The target is a single domain-containing protein from Bruchini.

Target sequence: MGAFVYLLFILATVHFSTAYQEIIPNDPKVNNDPQYHCNTNEKGIGGLANNQTIRIKGDCAEATCKDDKQIIITGCSPVGPPPGCTVLPGDMKKPFPECCFIIACA

Starting binder sequence: GGLQLLKTIKKKDTLYEFYKEENTLFVLVYKRDKNGEFILDRIFIFPIPPEEFEYMIEQFIKKFVQ

A model of the two together, with the target as the first chain:
């Protein structure tokens, strides 16, 4: 077996978890300040300006306020690994997606 | 083409609809409002290959569907 094929097998067994998106409700009752385009009490987000993206505190995820007032959460997969795989912890001090847990499969 | 409905789950005041498109699983979550109508609450979007759909649906149900 050539060294190139051996390296491909090693590299193919480690990767970050799949990213996902979640579109959550915009709640105008949360904040009346006109500078905020999106508002939510969820996940500690509060108010967002149009096109603003923030890191969600305590989570490996980001929240983005879109022009049409959708709030998009982008984060690591919320479900566990497939059978035959294990989870390696991520580093919460790194930016998304580098903070996501790593799924290592045999 | 287009979105194909895979599964529907109704649990109390929450309705879950699972749709597929080529390489994407969508989960539409509805909540019952005070008038008894189901109103779209949020959408989950999982960009995964089709062979992973059934596993992801199973895991989603375990984690989110009470």
């Amino acid at each position: 077996m050539g060294a190139f094929v051996y390296l491909l097998f090693i590299l193919a067994t480690v990767h970050f978890s799949t990213a996902y998106q979640e579109i959550i409700p915009n709640d105008p009752k949360v904040n009346n300040d006109p500078q905020y385009h999106c508002n939510t009490n969820e996940k500690g987000i509060g108010g967002l300006a149009n096109n603003q993206t923030i890191r969600i505190k305590g989570d490996c995820a980001e929240a983005t306020c879109k022009d049409d007032k959708q709030i998009i959460i982008t984060g690591c997969s919320p479900v566990g690994p497939p059978p035959g795989c294990t989870v390696l912890p991520g580093d919460m001090k790194k930016p998304f997606p580098e903070c996501c847990f790593i799924i290592a499969c045999a | 083409g287009g979105l194909q409905l895979l599964k529907t789950i109704k649990k109390k005041d929450t309705l879950y609809e699972f749709y597929k498109e080529e390489n994407t699983l969508f989960v539409l979550v509805y909540k019952r409002d005070k008038n008894g109508e189901f109103i779209l609450d949020r959408i989950f979007i999982f960009p995964i290959p089709p062979e992973e759909f059934e596993y992801m649906i199973e895991q989603f149900i375990k984690k989110f569907v009470q």

All structures and effects on binding described here are computed predictions, not laboratory measurements.

How does R42->Y, on the binder's fourth strand, compare with the starting design?

Result: It scores far below that parent. The binder's R42 forms salt bridges with target E22 and E42 and rests against target I24, but with tyrosine there is no reliable placement on the target. A neutral ring probably cannot replace a positive charge between these acidic residues.

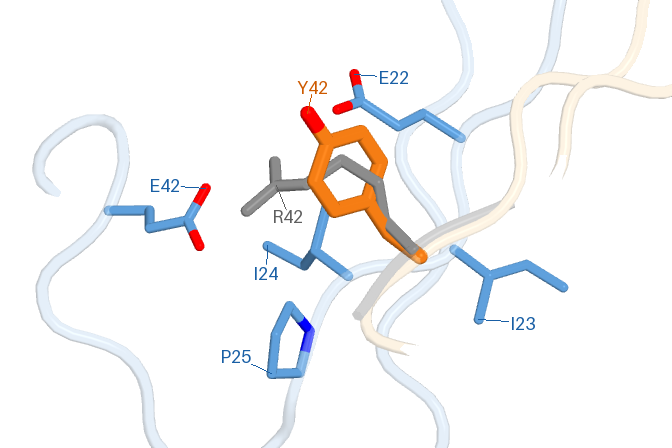
R42->Y is overlaid on the parent's pose near target E22, I24 and E42, with the old side chain gray, the new one orange and target residues blue. Here and below, any dashes link polar atoms that lie close in one sampled model; only those that persist from model to model count as bonds in the text.

What does L40->Y, earlier on the same strand, do to the starting design?

Result: The design scores above the parent and replaces it. L40 has no consistent partner, while the larger tyrosine just grazes target I23. Elsewhere, binder Y55 gains packing against target V79 and a hydrogen bond to the G80 backbone, and binder I45 stops packing against target Q21. The benefit may come from this resettling more than from the tyrosine's faint contact.

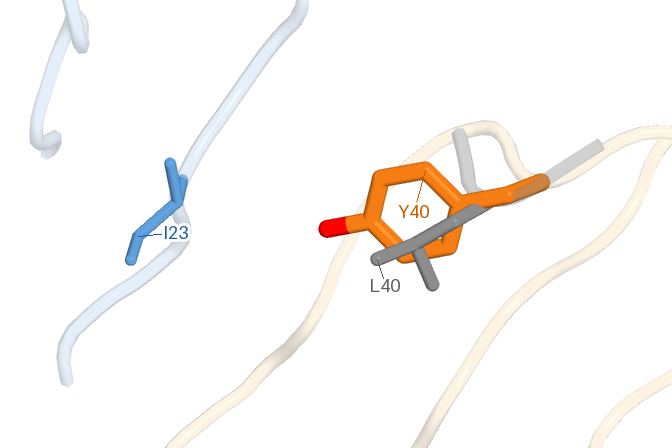
L40->Y is shown beside target I23.

With Y40 in place, what follows from R42->N, I45->L and Y55->Q together?

Result: This design scores far below the parent and has no dependable pose. In the parent, R42 pairs with the target's glutamates, I45 hydrogen-bonds backbone to backbone with target Q21, and Y55 lies against target V79. Losing the arginine's charge is a likely cause, though the other edits may contribute.

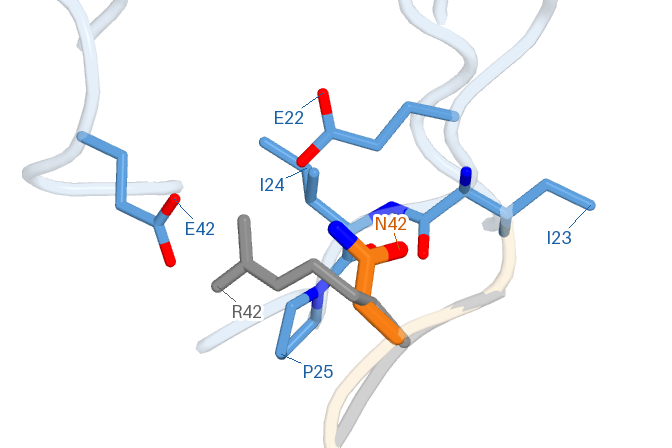
R42->N is overlaid on the parent's pose near target E22, I24 and E42.

How does the binder fare with R42->K, I43->M, F46->W and M56->V?

Result: It scores far below the parent, with no trustworthy arrangement of the chains. Lysine keeps the positive charge but lacks arginine's broad, flat hydrogen-bonding group. The other edits reshape residues that lie against target I23 (binder I43), Y20 (F46) and P78 (F46 and M56), so lysine alone cannot be blamed.

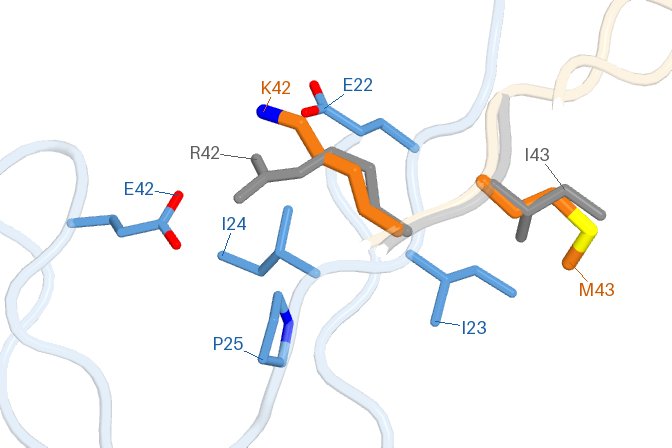
R42->K and I43->M are overlaid on the parent's pose near target E22, I23 and E42.

What is the effect of N35->D, in a binder loop?

Result: The design scores about level with the parent, which stays. Neither asparagine nor aspartate holds a contact with the target, so the added negative charge seems to have nothing to act on.

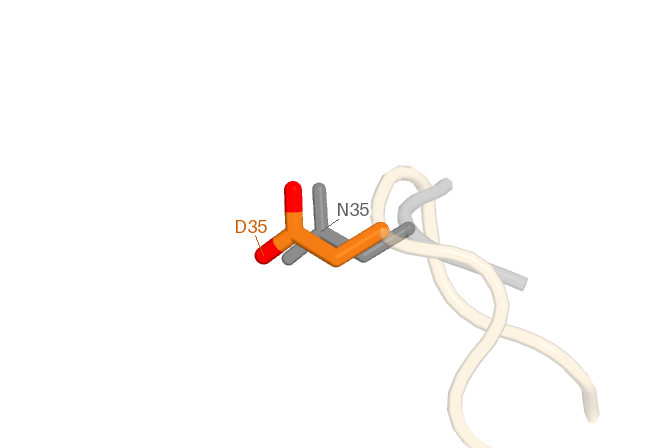
N35->D is shown with no target residue near enough to draw.

What happens with K7->E, I43->V, E52->Q and Q66->N combined?

Result: The design scores above the parent, and all four edits carry forward. Only position 43 touches the target, where the smaller valine keeps isoleucine's backbone hydrogen bond and packing with target I23. Both side chains branch close to the backbone, which suits a strand. Binder K63 loses its packing against target P78. These contacts do not explain the gain, and no single edit can be credited.

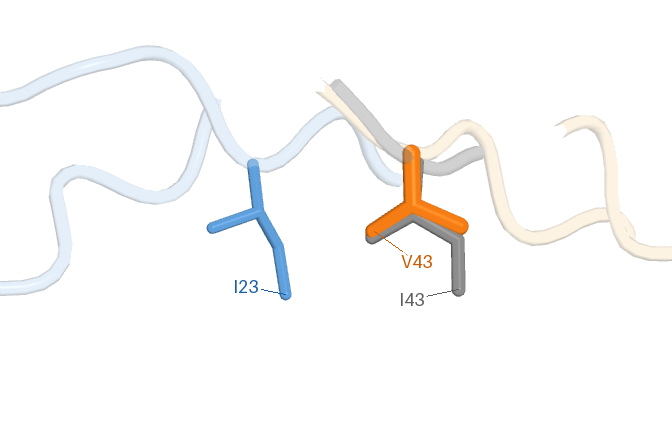
I43->V is shown against target I23.

Where do P47->S, I48->L and K63->Y leave this new parent?

Result: The design scores below it. P47, at the end of the fourth strand, packs against target T18, whereas serine only brushes target S17 and A19. Position 48 trades a faint contact with target T18 for one with V79, and position 63 has no lasting partner before or after. Losing proline's packing or rigidity may loosen the strand's end, but the edits are not separated.

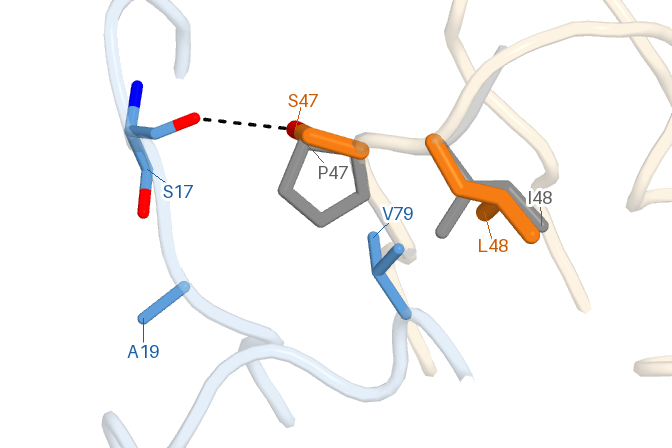
P47->S and I48->L are shown near target S17, A19 and V79, with the old binder overlaid on the new pose.

How does N35->D fare now that the parent has changed?

Result: Again the design scores on a par with the parent and is not kept. This loop position still makes no persistent contact with the target, whether it carries an amide or an acid.

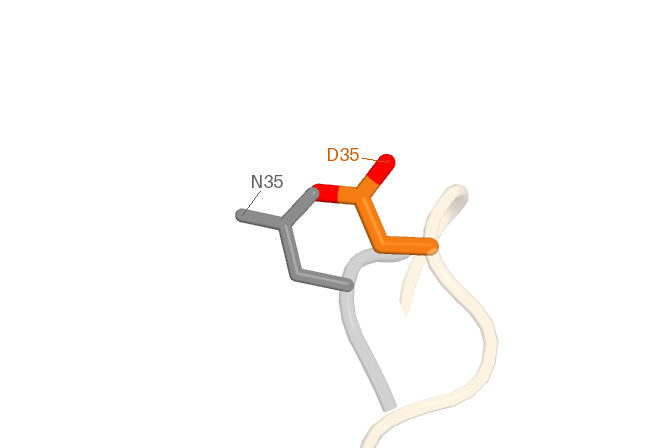
N35->D is shown on the newer parent, with no target residue in range.

What does I39->R, early in the fourth strand, do?

Result: The design scores much like the parent, which remains. Replacing a hydrophobic side chain with a charged one is a big chemical change, but neither engages the target here.

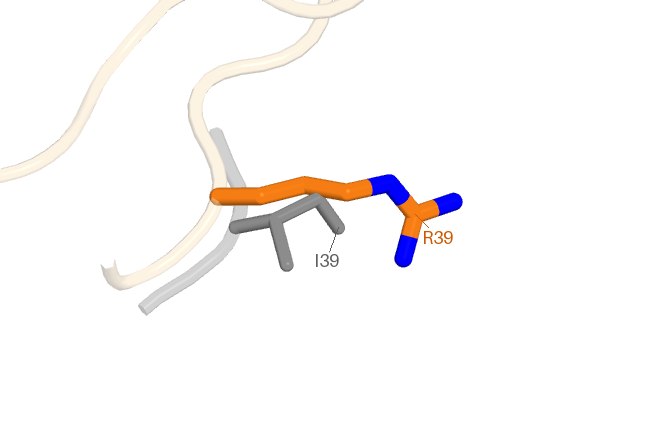
I39->R is shown with no target residue close enough to include.

How does V65->I, at the end of the binder's helix, compare?

Result: It scores roughly even with the parent and is set aside. Valine has no regular contact with the target, and isoleucine's extra carbon creates none.

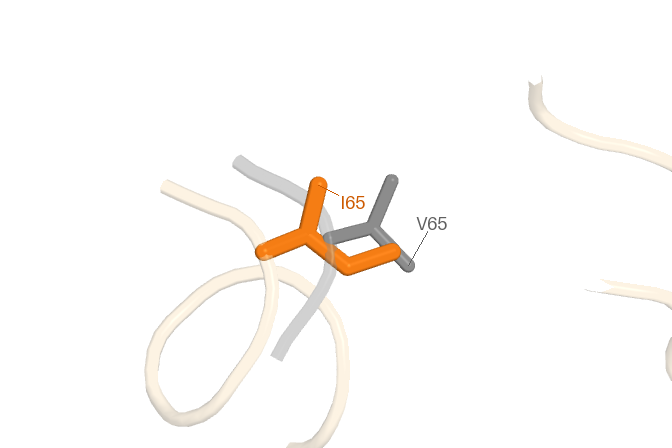
V65->I is shown without any target residue nearby to draw.

What comes of I45->Q, F46->V and M56->K together?

Result: The design scores below the parent. Q45 keeps the backbone hydrogen bond to target Q21, but V46 reaches only target P78, giving up phenylalanine's contact with Y20. Position 56 moves from target P78 to V79. The pose shifts, with binder Y55 bonding to the backbone of target P81 and binder Q59 lying against V79 and G80. These gains apparently do not offset the lost hydrophobic bulk, although no edit is isolated.

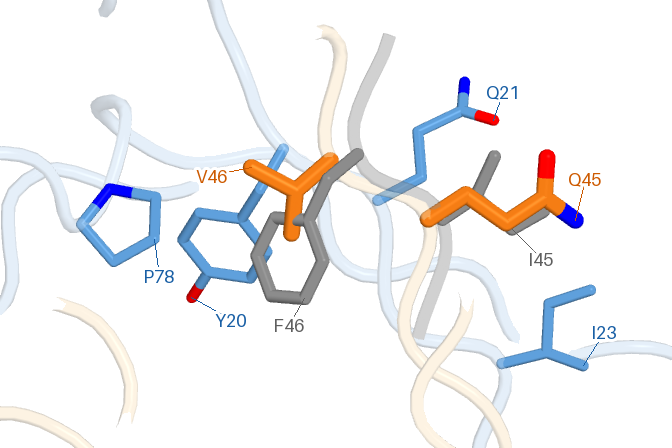
I45->Q and F46->V are shown with target Y20, Q21, I23 and P78.

What does R42->M do on its own?

Result: The design scores far below the parent and cannot be placed on the target with confidence. Methionine is long and flexible, and could in principle follow arginine along target I24 and P25, but it cannot form salt bridges with target E22 and E42. Together with the tyrosine result, this suggests that packing alone is not enough here.

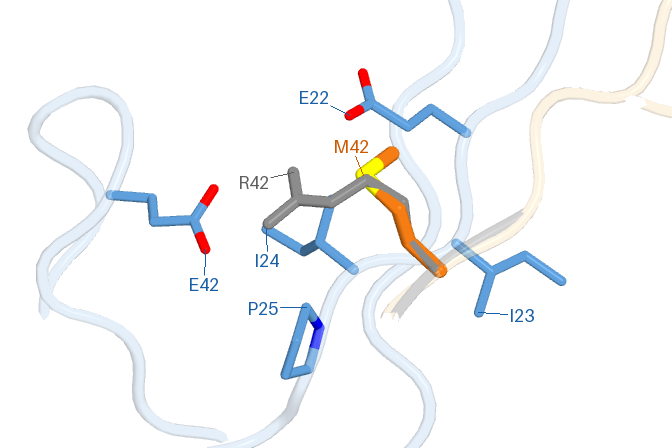
R42->M is overlaid on the parent's pose near target E22, I24, P25 and E42.

How does F26->Y, on the binder's third strand, fare?

Result: The design scores about the same as the parent, which is retained. The ring makes no sustained contact with the target, with or without the hydroxyl.

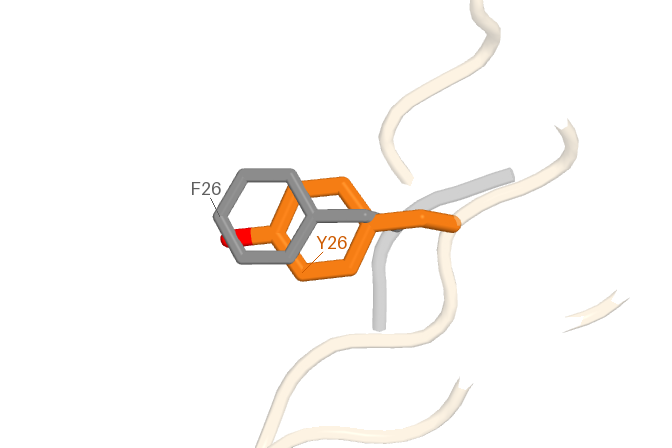
F26->Y is shown with no target residue within drawing range.

What is the effect of F44->D, on the fourth strand?

Result: This design scores far below the parent, and its pose becomes unreliable. F44 lays its ring against target Y20 and E22. Aspartate removes that broad surface and would put a negative charge near the glutamate, so lost packing and repulsion are both plausible causes.

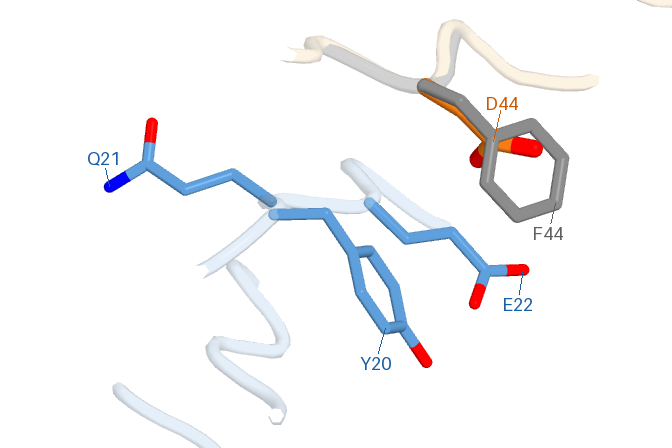
F44->D is overlaid on the parent's pose beside target Y20, Q21 and E22.

How do F46->S, P47->S, E54->R and Y55->F perform as a set?

Result: The design scores below the parent. S46 hydrogen-bonds to target S77 but loses the ring's packing against Y20 and P78, and S47 loses proline's contact with target T18. F55 still lies against target V79 and G80 but lacks the hydroxyl to bond with the G80 backbone. Position 54 stays off the interface. The new polar contact seems too little to repay these losses, whose separate costs are unknown.

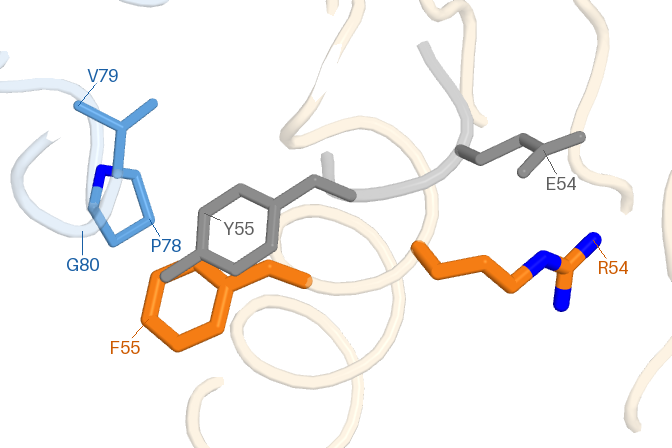
Y55->F and E54->R are shown with target P78, V79 and G80.

What happens with Y40->R, R42->E, F44->W and Q59->H?

Result: The design scores far below the parent, with no credible pose. In the parent, binder Y40 and Q59 only graze target I23 and P78, while R42 and F44 both lie against target E22. Reversing the charge at binder position 42 would confront target E22 and E42 with another acid. That probably suffices, leaving the effect of the larger ring at 44 unknown.

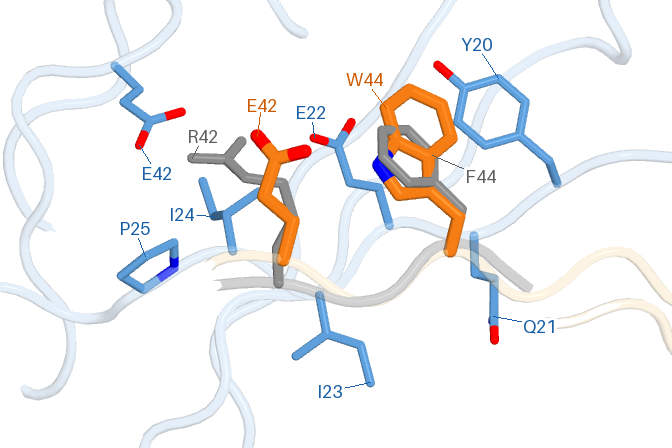
R42->E and F44->W are overlaid on the parent's pose near target Y20, E22 and E42.

How does I45->T compare with the parent?

Result: It scores below the parent. Threonine keeps the backbone hydrogen bond to target Q21, yet the pose shifts and binder Q52 gains a bond to the backbone of target G80. No lost contact explains the drop. Since the design with glutamine here also shifts, a hydrophobic side chain may help hold the strand in position.

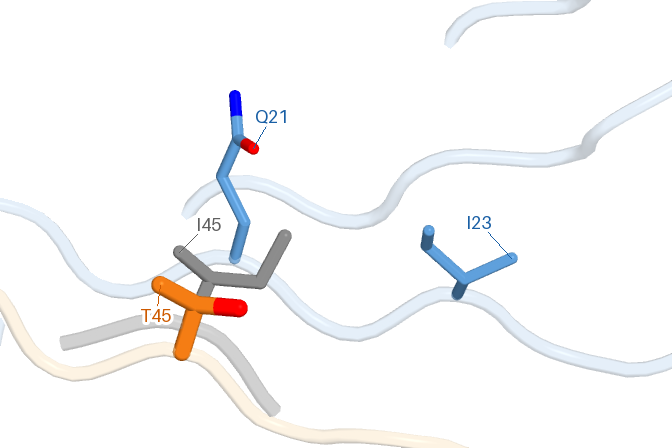
I45->T is shown beside target Q21 and I23.

What follows from R42->F, V43->I and I48->M?

Result: The design scores far below the parent and finds no convincing pose. Isoleucine at 43 already contacts target I23 in earlier parents, and I48 only skims target T18. The likeliest cause is therefore phenylalanine at 42, which cannot pair with the target's glutamates.

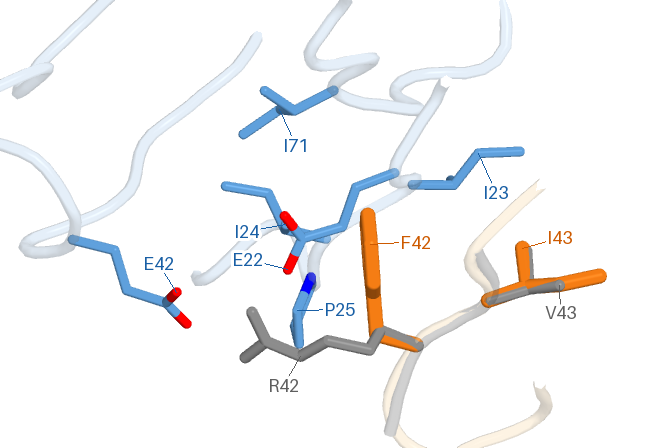
R42->F and V43->I are overlaid on the parent's pose near target E22, I23 and E42.

What do F26->Y, I39->R and I48->G do together?

Result: The design scores above the parent, and all three edits are kept. Y26 and R39 stay clear of the target, and glycine gives up the slight contact with target T18. On the helix, Q52 now packs against target V79 and bonds to the G80 backbone, while Y55 gains target P78. The edits at 26 and 39 each change little alone, which points to glycine or the combination. A more flexible loop may let the helix settle closer, but I48->G is never tried alone.

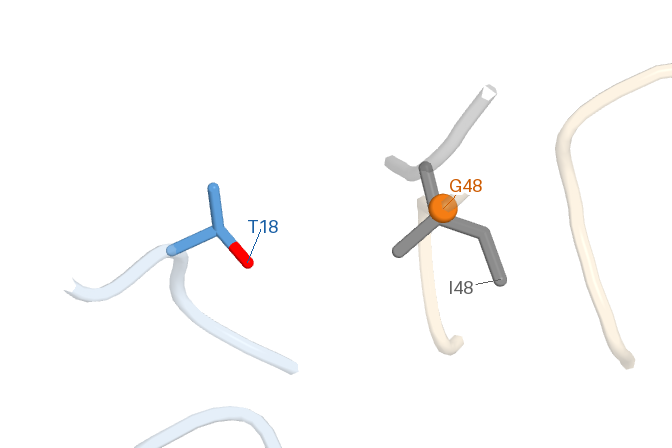
I48->G is shown near target T18.

This last design is the best overall and scores far above the start, with a confidently predicted interface. It carries K7->E, F26->Y, I39->R, L40->Y, I43->V, I48->G, E52->Q and Q66->N.

Final binder sequence: GGLQLLETIKKKDTLYEFYKEENTLYVLVYKRDKNGEFRYDRVFIFPGPPEQFEYMIEQFIKKFVN

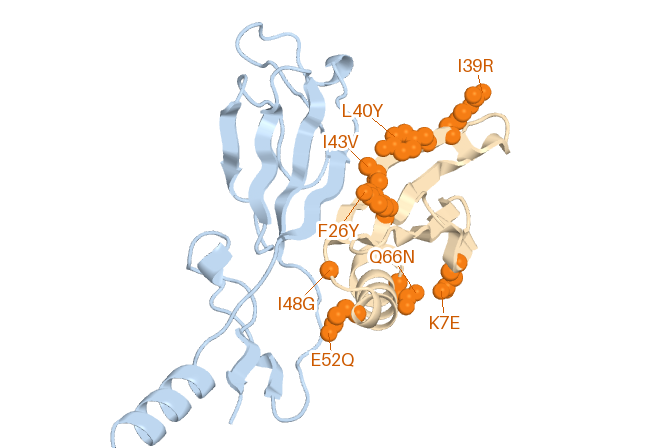
The final complex shows the target in pale blue and the binder in pale orange, with side chains that differ from the start as orange spheres.

The predictions favor a binder strand that pairs with the target's strand, through backbone hydrogen bonds from binder positions 43 and 45 to target I23 and Q21. They favor arginine at 42, which reaches target E22 and E42 despite the like charge of nearby target K43. Valine or isoleucine suits 43, isoleucine suits 45, and phenylalanines at 44 and 46 cover target Y20, with F46 also reaching P78. Tyrosine at 40 is preferred to leucine.

They also favor a helix lying along the target's P78 to G80 loop, with Q52 bonding to its backbone and Y55, M56 and Q59 packing against it. Binder K63 pairs with target D59, and binder F64 rests on target Y20. Proline at 47 followed by glycine fits the best design, though this support comes only from combined edits.

The changes to avoid for predicted binding are replacing R42, putting an acid at 44, making 45 polar and, less certainly, shrinking F46.